# A minibinder on the sheet edge of an acylphosphatase

The surface this binder covers, on an acylphosphatase from a Chloroflexota bacterium, consists of an exposed β-strand, the helix beside it and the glycine-rich loop that joins them. The binder, an 80-residue miniprotein, lays its first strand along that edge. All structures and binding outcomes here are computed predictions, not measurements.

Target sequence: MPDTTAPPPAPHQRLTALVHGFVQNVGYRDFCRRQAYRLSPTDLSGYARNLSSGSTVEVVAEGPRQLLDSLLQQLHQGPGMARVSSIDATWSTATHEFDRFTTRY

Starting binder sequence: DVTASLSRIKEPDGTLFLAIFAVLRPENKPDPVIVGAGSAPVGEEPEFQEKVSDPSVVLSEEIKAEARRAFNELRDEVLQ

Backbone model:
């Protein structure tokens, strides 16, 4: 490729969100996966998993900032049985380590 | 009912923000809906703005008032 390389697509960022509340055993992780897929089946990757405290779900997501902002908004909503009290959100550089959005145990 | 939840947000440059959301759980729909929000850098006071995440949802004045109240109560607790 001797010509100028086209710039990459919009830069990916990483959102690490600790979601606190009544958020375990209410379908929250599956909700996160479904919302990530609905927003973009190809451009959002990462995972959701329950933390051992019983009241926190860790969500790590990578993708374009605009999609991640939309995902964060969805995290405050949650599925109908969930009650989100607060989210600790940290933005950082994407590592590109994920190929899709999954749930973890 | 309408409840409030908050985000504590850290940007890569270390800037800290506080965001508060008012969340409605409608009787006739399965999923909650954001109905208000406000954000500000830490040290500033976030102000409530009506925001509806589902455009098919029309809010009564009673629900809007409840959302503002829930938002303001959480904001005041956090800023103590």
């Amino acid at each position: 490729m001797p010509d100028t390389t086209a710039p990459p697509p919009a830069p990916h960022q990483r959102l690490t969100a600790l979601v606190h509340g009544f958020v375990q055993n209410v379908g929250y992780r599956d909700f996160c996966r479904r919302q990530a897929y609905r927003l973009s089946p190809t451009d959002l990757s990462g995972y959701a998993r329950n933390l051992s405290s019983g009241s926190t779900v860790e969500v790590v997501a990578e993708g374009p900032r605009q999609l991640l902002d939309s995902l964060l908004q969805q995290l405050h909503q949650g599925p109908g049985m969930a009650r989100v009290s607060s989210i600790d959100a940290t933005w950082s550089t994407a590592t590109h380590e994920f190929d899709r959005f999954t749930t973890r145990y | 009912d309408v409840t409030a939840s908050l985000s504590r947000i850290k940007e890569p440059d270390g800037t800290l923000f506080l965001a508060i959301f008012a969340v409605l759980r409608p009787e006739n729909k399965p999923d909650p809906v954001i109905v208000g929000a406000g954000s500000a850098p830490v040290g500033e006071e976030p102000e409530f703005q009506e925001k509806v995440s589902d455009p098919s949802v029309v809010l009564s004045e009673e629900i809007k008032a409840e959302a503002r109240r829930a938002f303001n109560e959480l904001r005041d607790e956090v800023l103590q």

Each trial makes substitutions in the binder and is compared with the reference, the best design up to that point.

## The end of the strand pair

Trial 1 combines E11K and P12S. Binder E11 forms a salt bridge with target R65, and both E11 and P12 rest against target W91. Given these substitutions, the model would expect greatly diminished binding. S12 gains a backbone hydrogen bond with W91, but the side-chain packing is gone and K11 brings a positive charge close to R65. Repulsion is a likely cause, though the two changes are not separated.

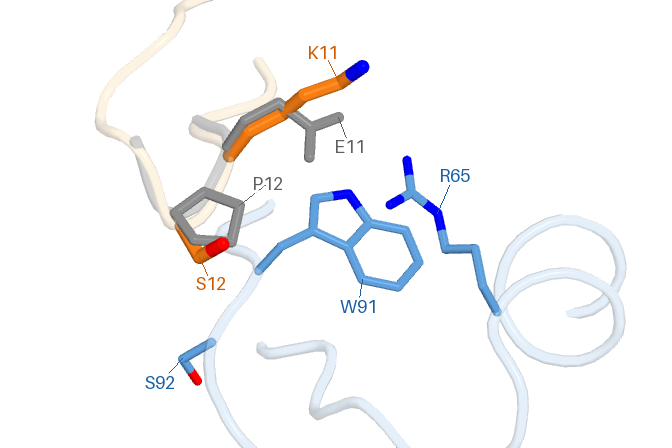
E11K and P12S near target R65, W91 and S92, with old side chains in gray, new ones in orange and target residues in blue. The close-ups each come from a single predicted structure, whose polar contacts are dashed; only those that persist from model to model count as bonds in the text.

Trial 2 changes the same glutamate alone, as E11S. If this substitution were made, predicted binding would be severely compromised. Serine has no bridge to target R65 and only grazes W91, which suggests that losing these contacts is costly even without repulsion.

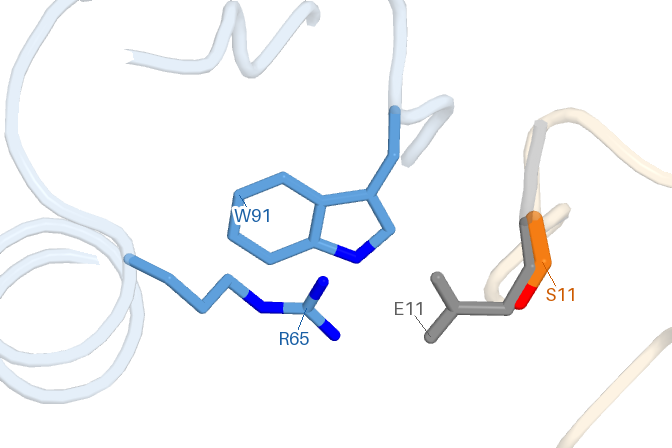
E11S with target R65 and W91.

Trial 3, E11M, exchanges that glutamate for a long, uncharged side chain. Once this variant is considered, binding is expected to decrease relative to the reference. Methionine keeps the packing on target W91 without the salt bridge, and it costs less than serine. Glutamate probably does two jobs, with its methylenes against the indole and its carboxylate at R65.

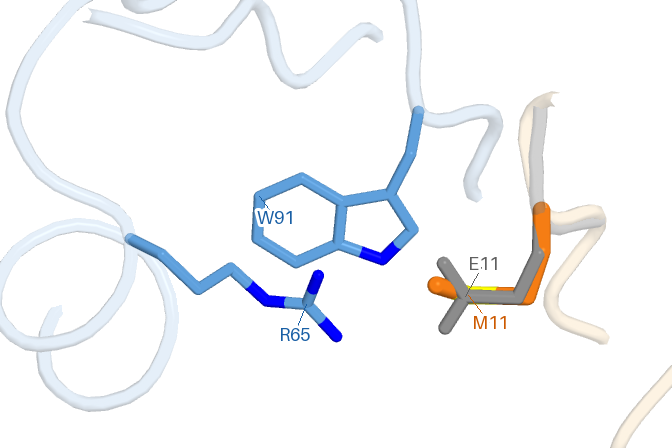
E11M with target R65 and W91.

## Along the strand and the adjoining helix

Trial 4 pairs S7A with D31E. Binder S7 hydrogen bonds to target H76, while D31, in a loop, brushes target P79 and G80. In the model, the pair seems to enhance affinity, and both substitutions enter the reference. A7 lies lightly against target H76 and I87, and E31 just reaches target F31. These faint contacts do not explain the gain, and neither change can be credited alone.

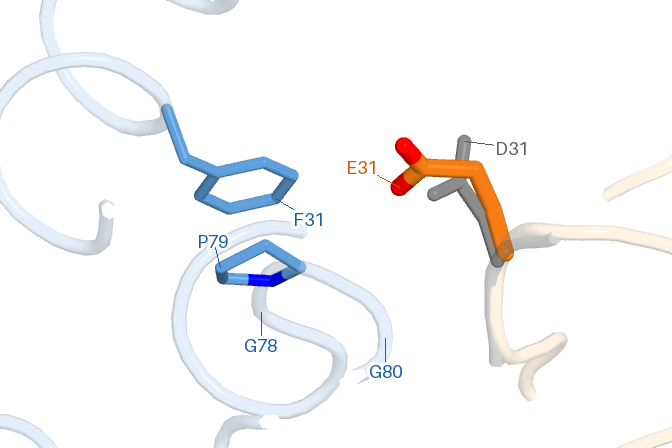
D31E with target F31, G78, P79 and G80.

Trial 5 is R8E. Binder R8 pairs its backbone with target I87 and A89, while its side chain hydrogen bonds to S86 and forms a salt bridge with D88. It seems from the prediction that this variant binds far less strongly than the reference. The backbone pairing survives, but E8 now sits near the like charge of D88. Strand pairing apparently cannot make up for mismatched side chains.

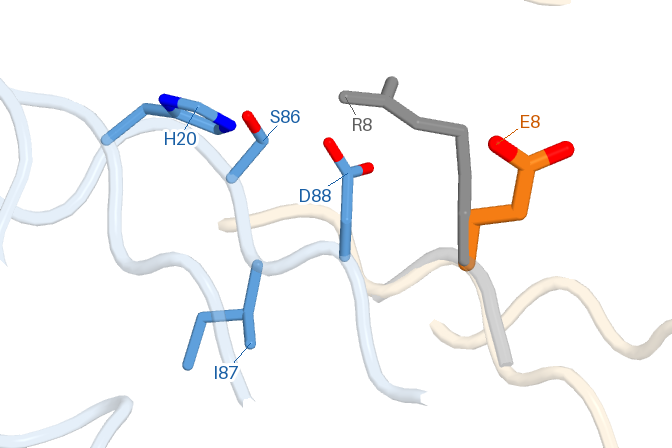
R8E with target S86, I87 and D88.

Trial 6, I34S, moves to the binder's third strand, where I34 packs against Q73 and Q77 of the target helix and its backbone hydrogen bonds to Q77. Incorporating I34S is predicted to reduce affinity sharply. The model finds no reliable placement for the binder. Glutamines offer nonpolar methylenes as well as polar tips, and serine is probably too small and polar to cover them.

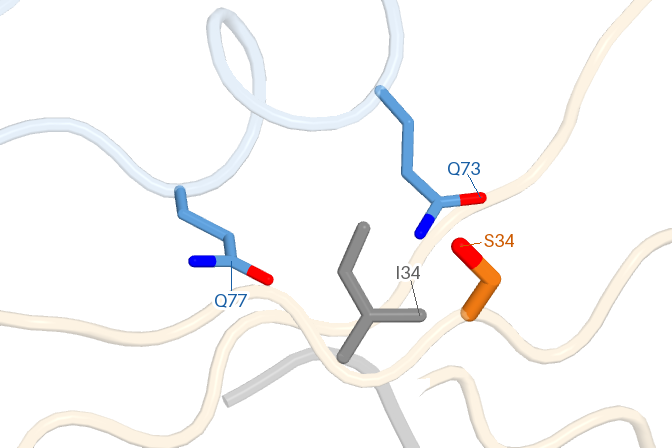
I34S laid onto the reference's pose, with target Q73 and Q77.

Trial 7 is A7R, at the alanine that lightly touches target H76 and I87. Given this substitution, the model would expect much weaker binding. No dependable complex emerges. Since serine and alanine both fit, the space between the target's strand and helix is probably too tight for arginine.

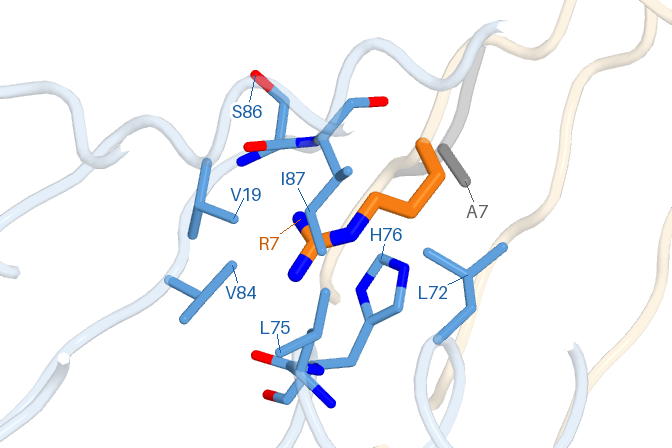
A7R laid onto the reference's pose, with target L72, H76 and I87.

Trial 8, S5L, replaces a serine that hydrogen bonds to target H76. If this change were made, binding would probably be badly compromised in the model. The binder's position becomes uncertain. Leucine cannot supply the hydrogen bond, and its bulk may also crowd the paired strands.

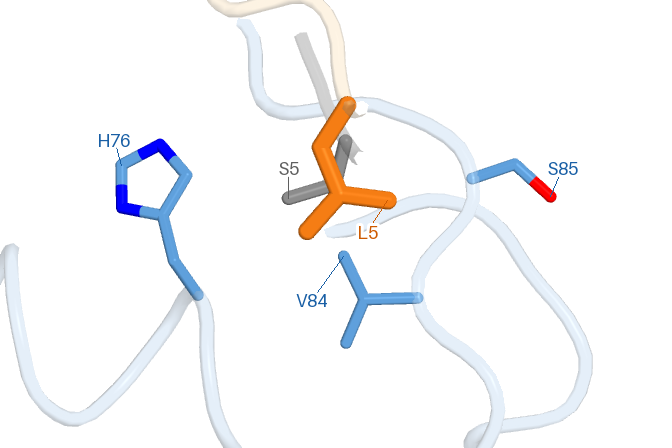
S5L with target H76, V84 and S85.

Trial 9 is L6I, at a residue whose backbone pairs with target S85 and I87. With this variant, binding is expected to fall relative to the reference. I6 keeps the pairing and packs on target S86, and binder R25 gains a hydrogen bond to the backbone of target G80. The contacts offer no explanation for the decline.

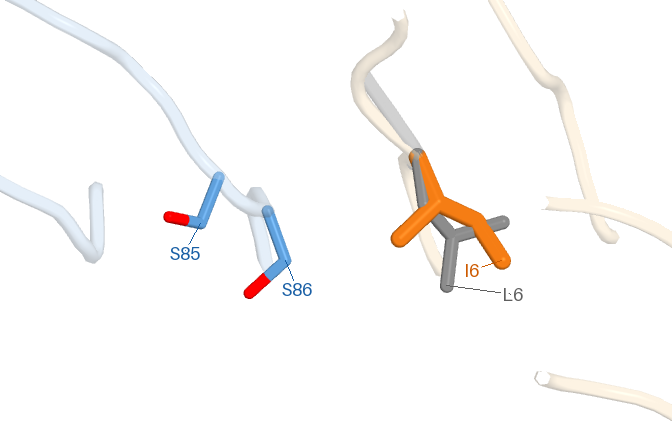
L6I with target S85 and S86.

Trial 10, I9F, alters an isoleucine in marginal contact with target A89 and W91. The substitution seems to diminish predicted affinity greatly. The model cannot settle on a bound arrangement, perhaps because the rigid ring does not fit. A light contact need not mean there is room to spare.

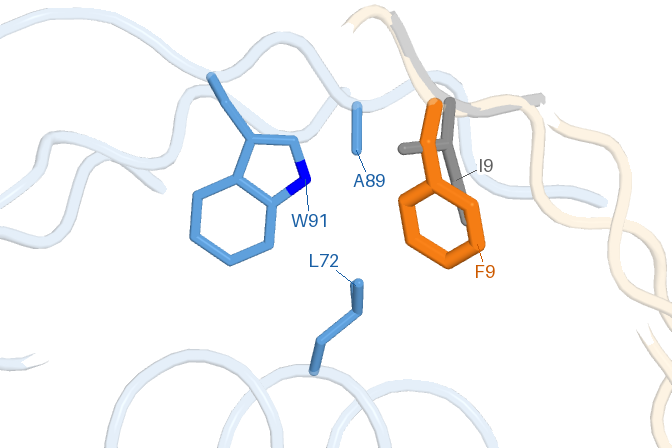
I9F with target L72, A89 and W91.

## The rim of the interface

Trial 11 is T3W, near the binder's N-terminus, where threonine makes no lasting contact with the target. It seems that this variant binds more strongly in the model, and it becomes the reference. W3 packs on target R83 and hydrogen bonds to the backbone of V84. Binder D1 gains a salt bridge with R83, while binder R25 stops packing on it. An indole suits an exposed arginine, offering a broad face and possibly cation–π attraction, which may account for the gain.

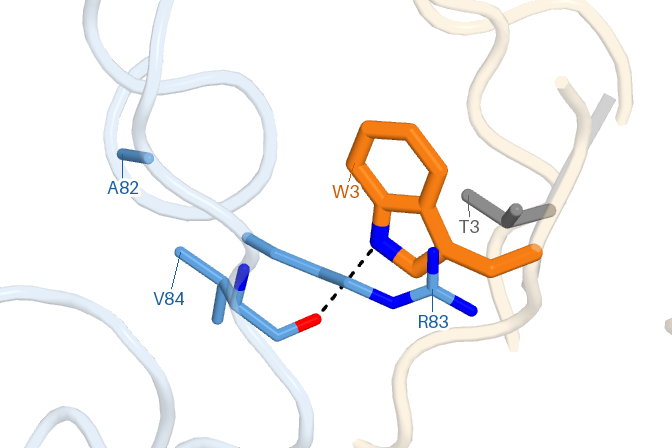
T3W with target A82, R83 and V84.

Trial 12, K51Y, changes a loop lysine that hydrogen bonds to target Q73. Incorporating it is predicted to boost affinity, and it is carried forward. Y51 keeps a hydrogen bond to Q73 and also packs against it, while binder S5 gains packing on target H76. A ring may present its polar group more steadily than a flexible lysine does.

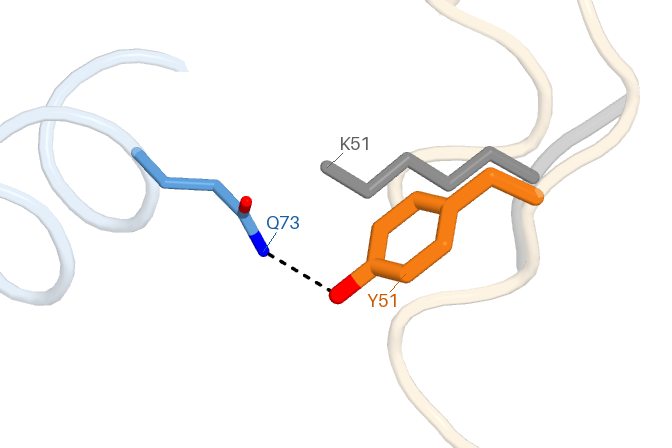
K51Y with target Q73.

Trial 13 combines Y51H, at that partner of target Q73, with I63S, at a binder helix position that has no persistent target contact. Given both, the model would expect essentially unaltered binding, so the reference stands. H51 retains the hydrogen bond without the packing, and S63 stays out of the interface. A smaller polar ring may suffice, although the second substitution clouds the comparison.

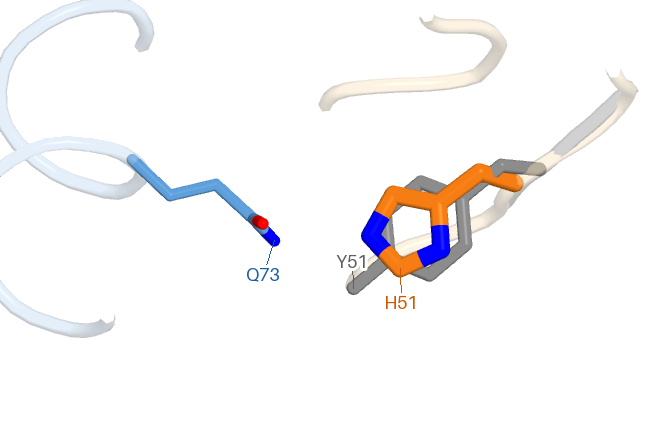
Y51H with target Q73.

## The glycine-rich loop and its neighbors

Trial 14 joins P30L and E31K. Binder P30 skims target G80, and E31, in the current reference, packs on target F31 and P79 and forms a salt bridge with target R34. If both changes were made, predicted binding would be greatly compromised. No trustworthy docking remains. Lysine may be repelled by R34, and losing proline may loosen the binder's loop, but their shares cannot be told apart.

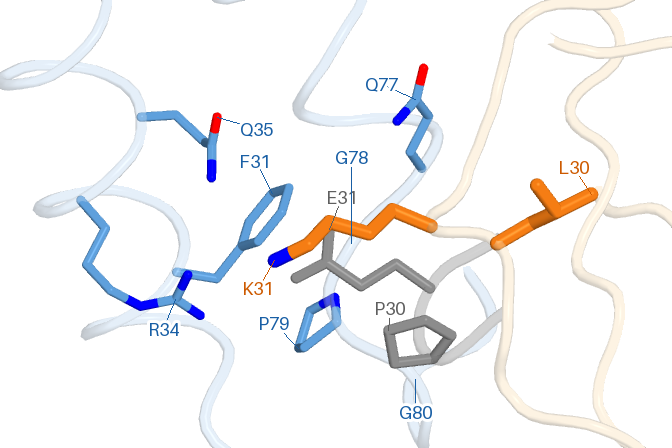
P30L and E31K laid onto the reference's pose, with target F31, R34, P79 and G80.

Trial 15 is V23T, in the binder's second strand, where valine makes slight contact with target H76. For this variant, binding is expected to drop below that of the reference. T23 touches H76 just as lightly, but binder S5 loses its packing on H76 and its hydrogen bond to the target V84 backbone. New packing of S5 on target S85, and of binder K10 on target T90, does not compensate. The added hydroxyl may disturb a sheltered spot beside S5.

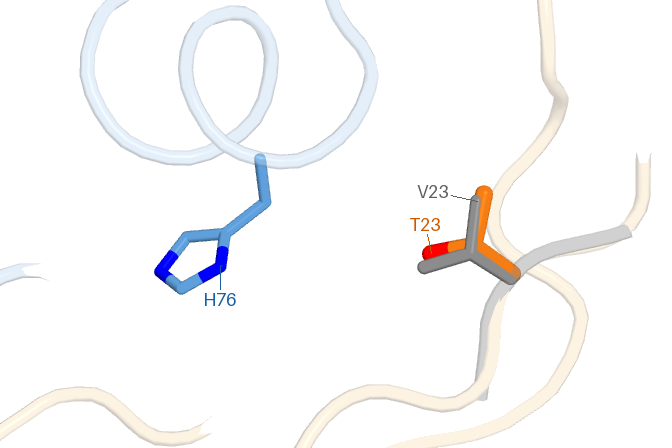
V23T with target H76.

Trial 16 combines L6Q and R25L. Binder L6 pairs with target S85 and I87, while R25 hydrogen bonds to the backbones of target G80 and A82 and lies near the like charge of R83. Together they seem to leave predicted affinity intact, and neither is kept. Q6 preserves the pairing and packs on target S86, whereas L25 only grazes G80. Binder P30 gains a backbone bond with G80, and W3 loses its bond to target V84. Relief of repulsion may offset the lost hydrogen bonds.

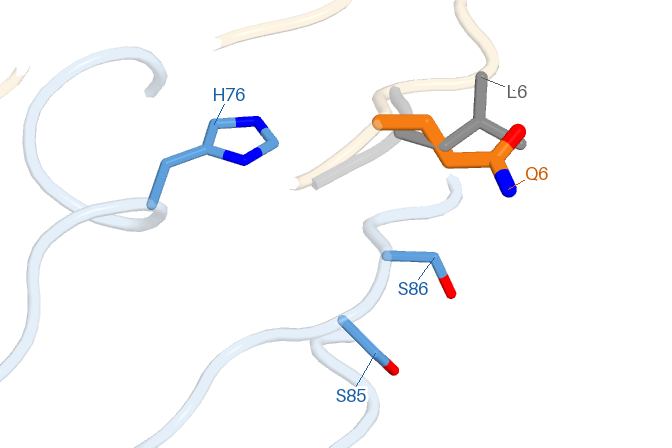
L6Q with target H76, S85 and S86.

Trial 17 is P32N. Binder P32 packs on target Q77 and G80, and its backbone hydrogen bonds to Q77. It seems from the model that this variant binds more strongly than the reference, which it replaces. N32 keeps the contacts with Q77, hydrogen bonds to the target backbone at Q77, G78, P79 and A82, and pairs its own backbone with G78. Binder P30 also bonds with G80, though R25 loses its bond to A82. Asparagine probably suits the loop's exposed peptide groups because it can donate hydrogen bonds from both side chain and backbone, which proline cannot.

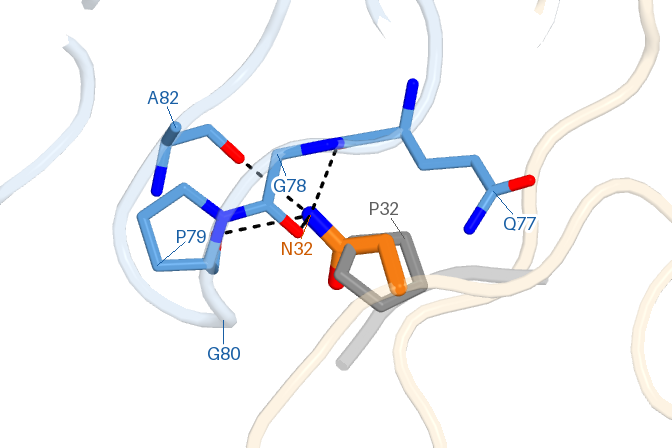
P32N with target Q77, G78, P79, G80 and A82.

## The interface as a whole

The best design carries T3W, S7A, D31E, P32N and K51Y. Its interface is confidently modelled, and it is predicted to bind far better than the starting design.

Final binder sequence: DVWASLARIKEPDGTLFLAIFAVLRPENKPENVIVGAGSAPVGEEPEFQEYVSDPSVVLSEEIKAEARRAFNELRDEVLQ

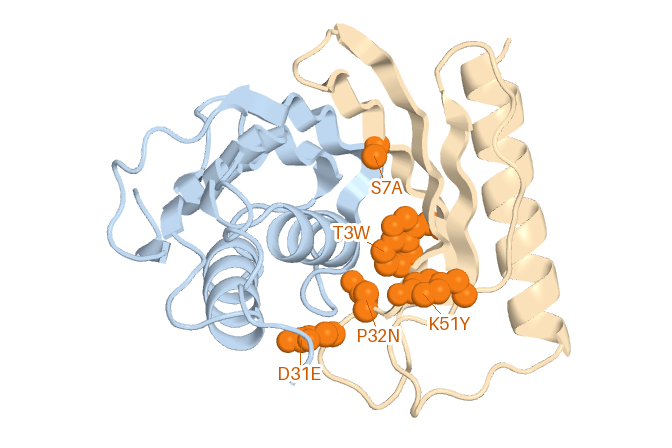
The final complex, with the target in pale blue, the binder in pale orange and side chains that differ from the start as orange spheres.

The predictions favor a binder strand that pairs through positions 6, 8 and 10 with the target edge from S85 to W91, with charges matched along it. Binder R8 meets target D88, and binder E11 meets target R65 while packing on W91. Tryptophan at binder position 3 covers target R83.

Against the target helix, they favor small residues at binder positions 5 and 7, with S5 bonding to H76. Binder I34 covers target Q73 and Q77, and a polar ring at position 51 bonds to Q73. At the target loop, asparagine at binder position 32 engages the backbone, while neighboring E31 ends up bridging to target R34 and R38.

The changes to avoid, by these predictions, are like charges facing target R65 or D88, bulkier residues at binder positions 5, 7 and 9, polar replacements for binder V23 or I34, isoleucine at position 6, and P30L together with E31K.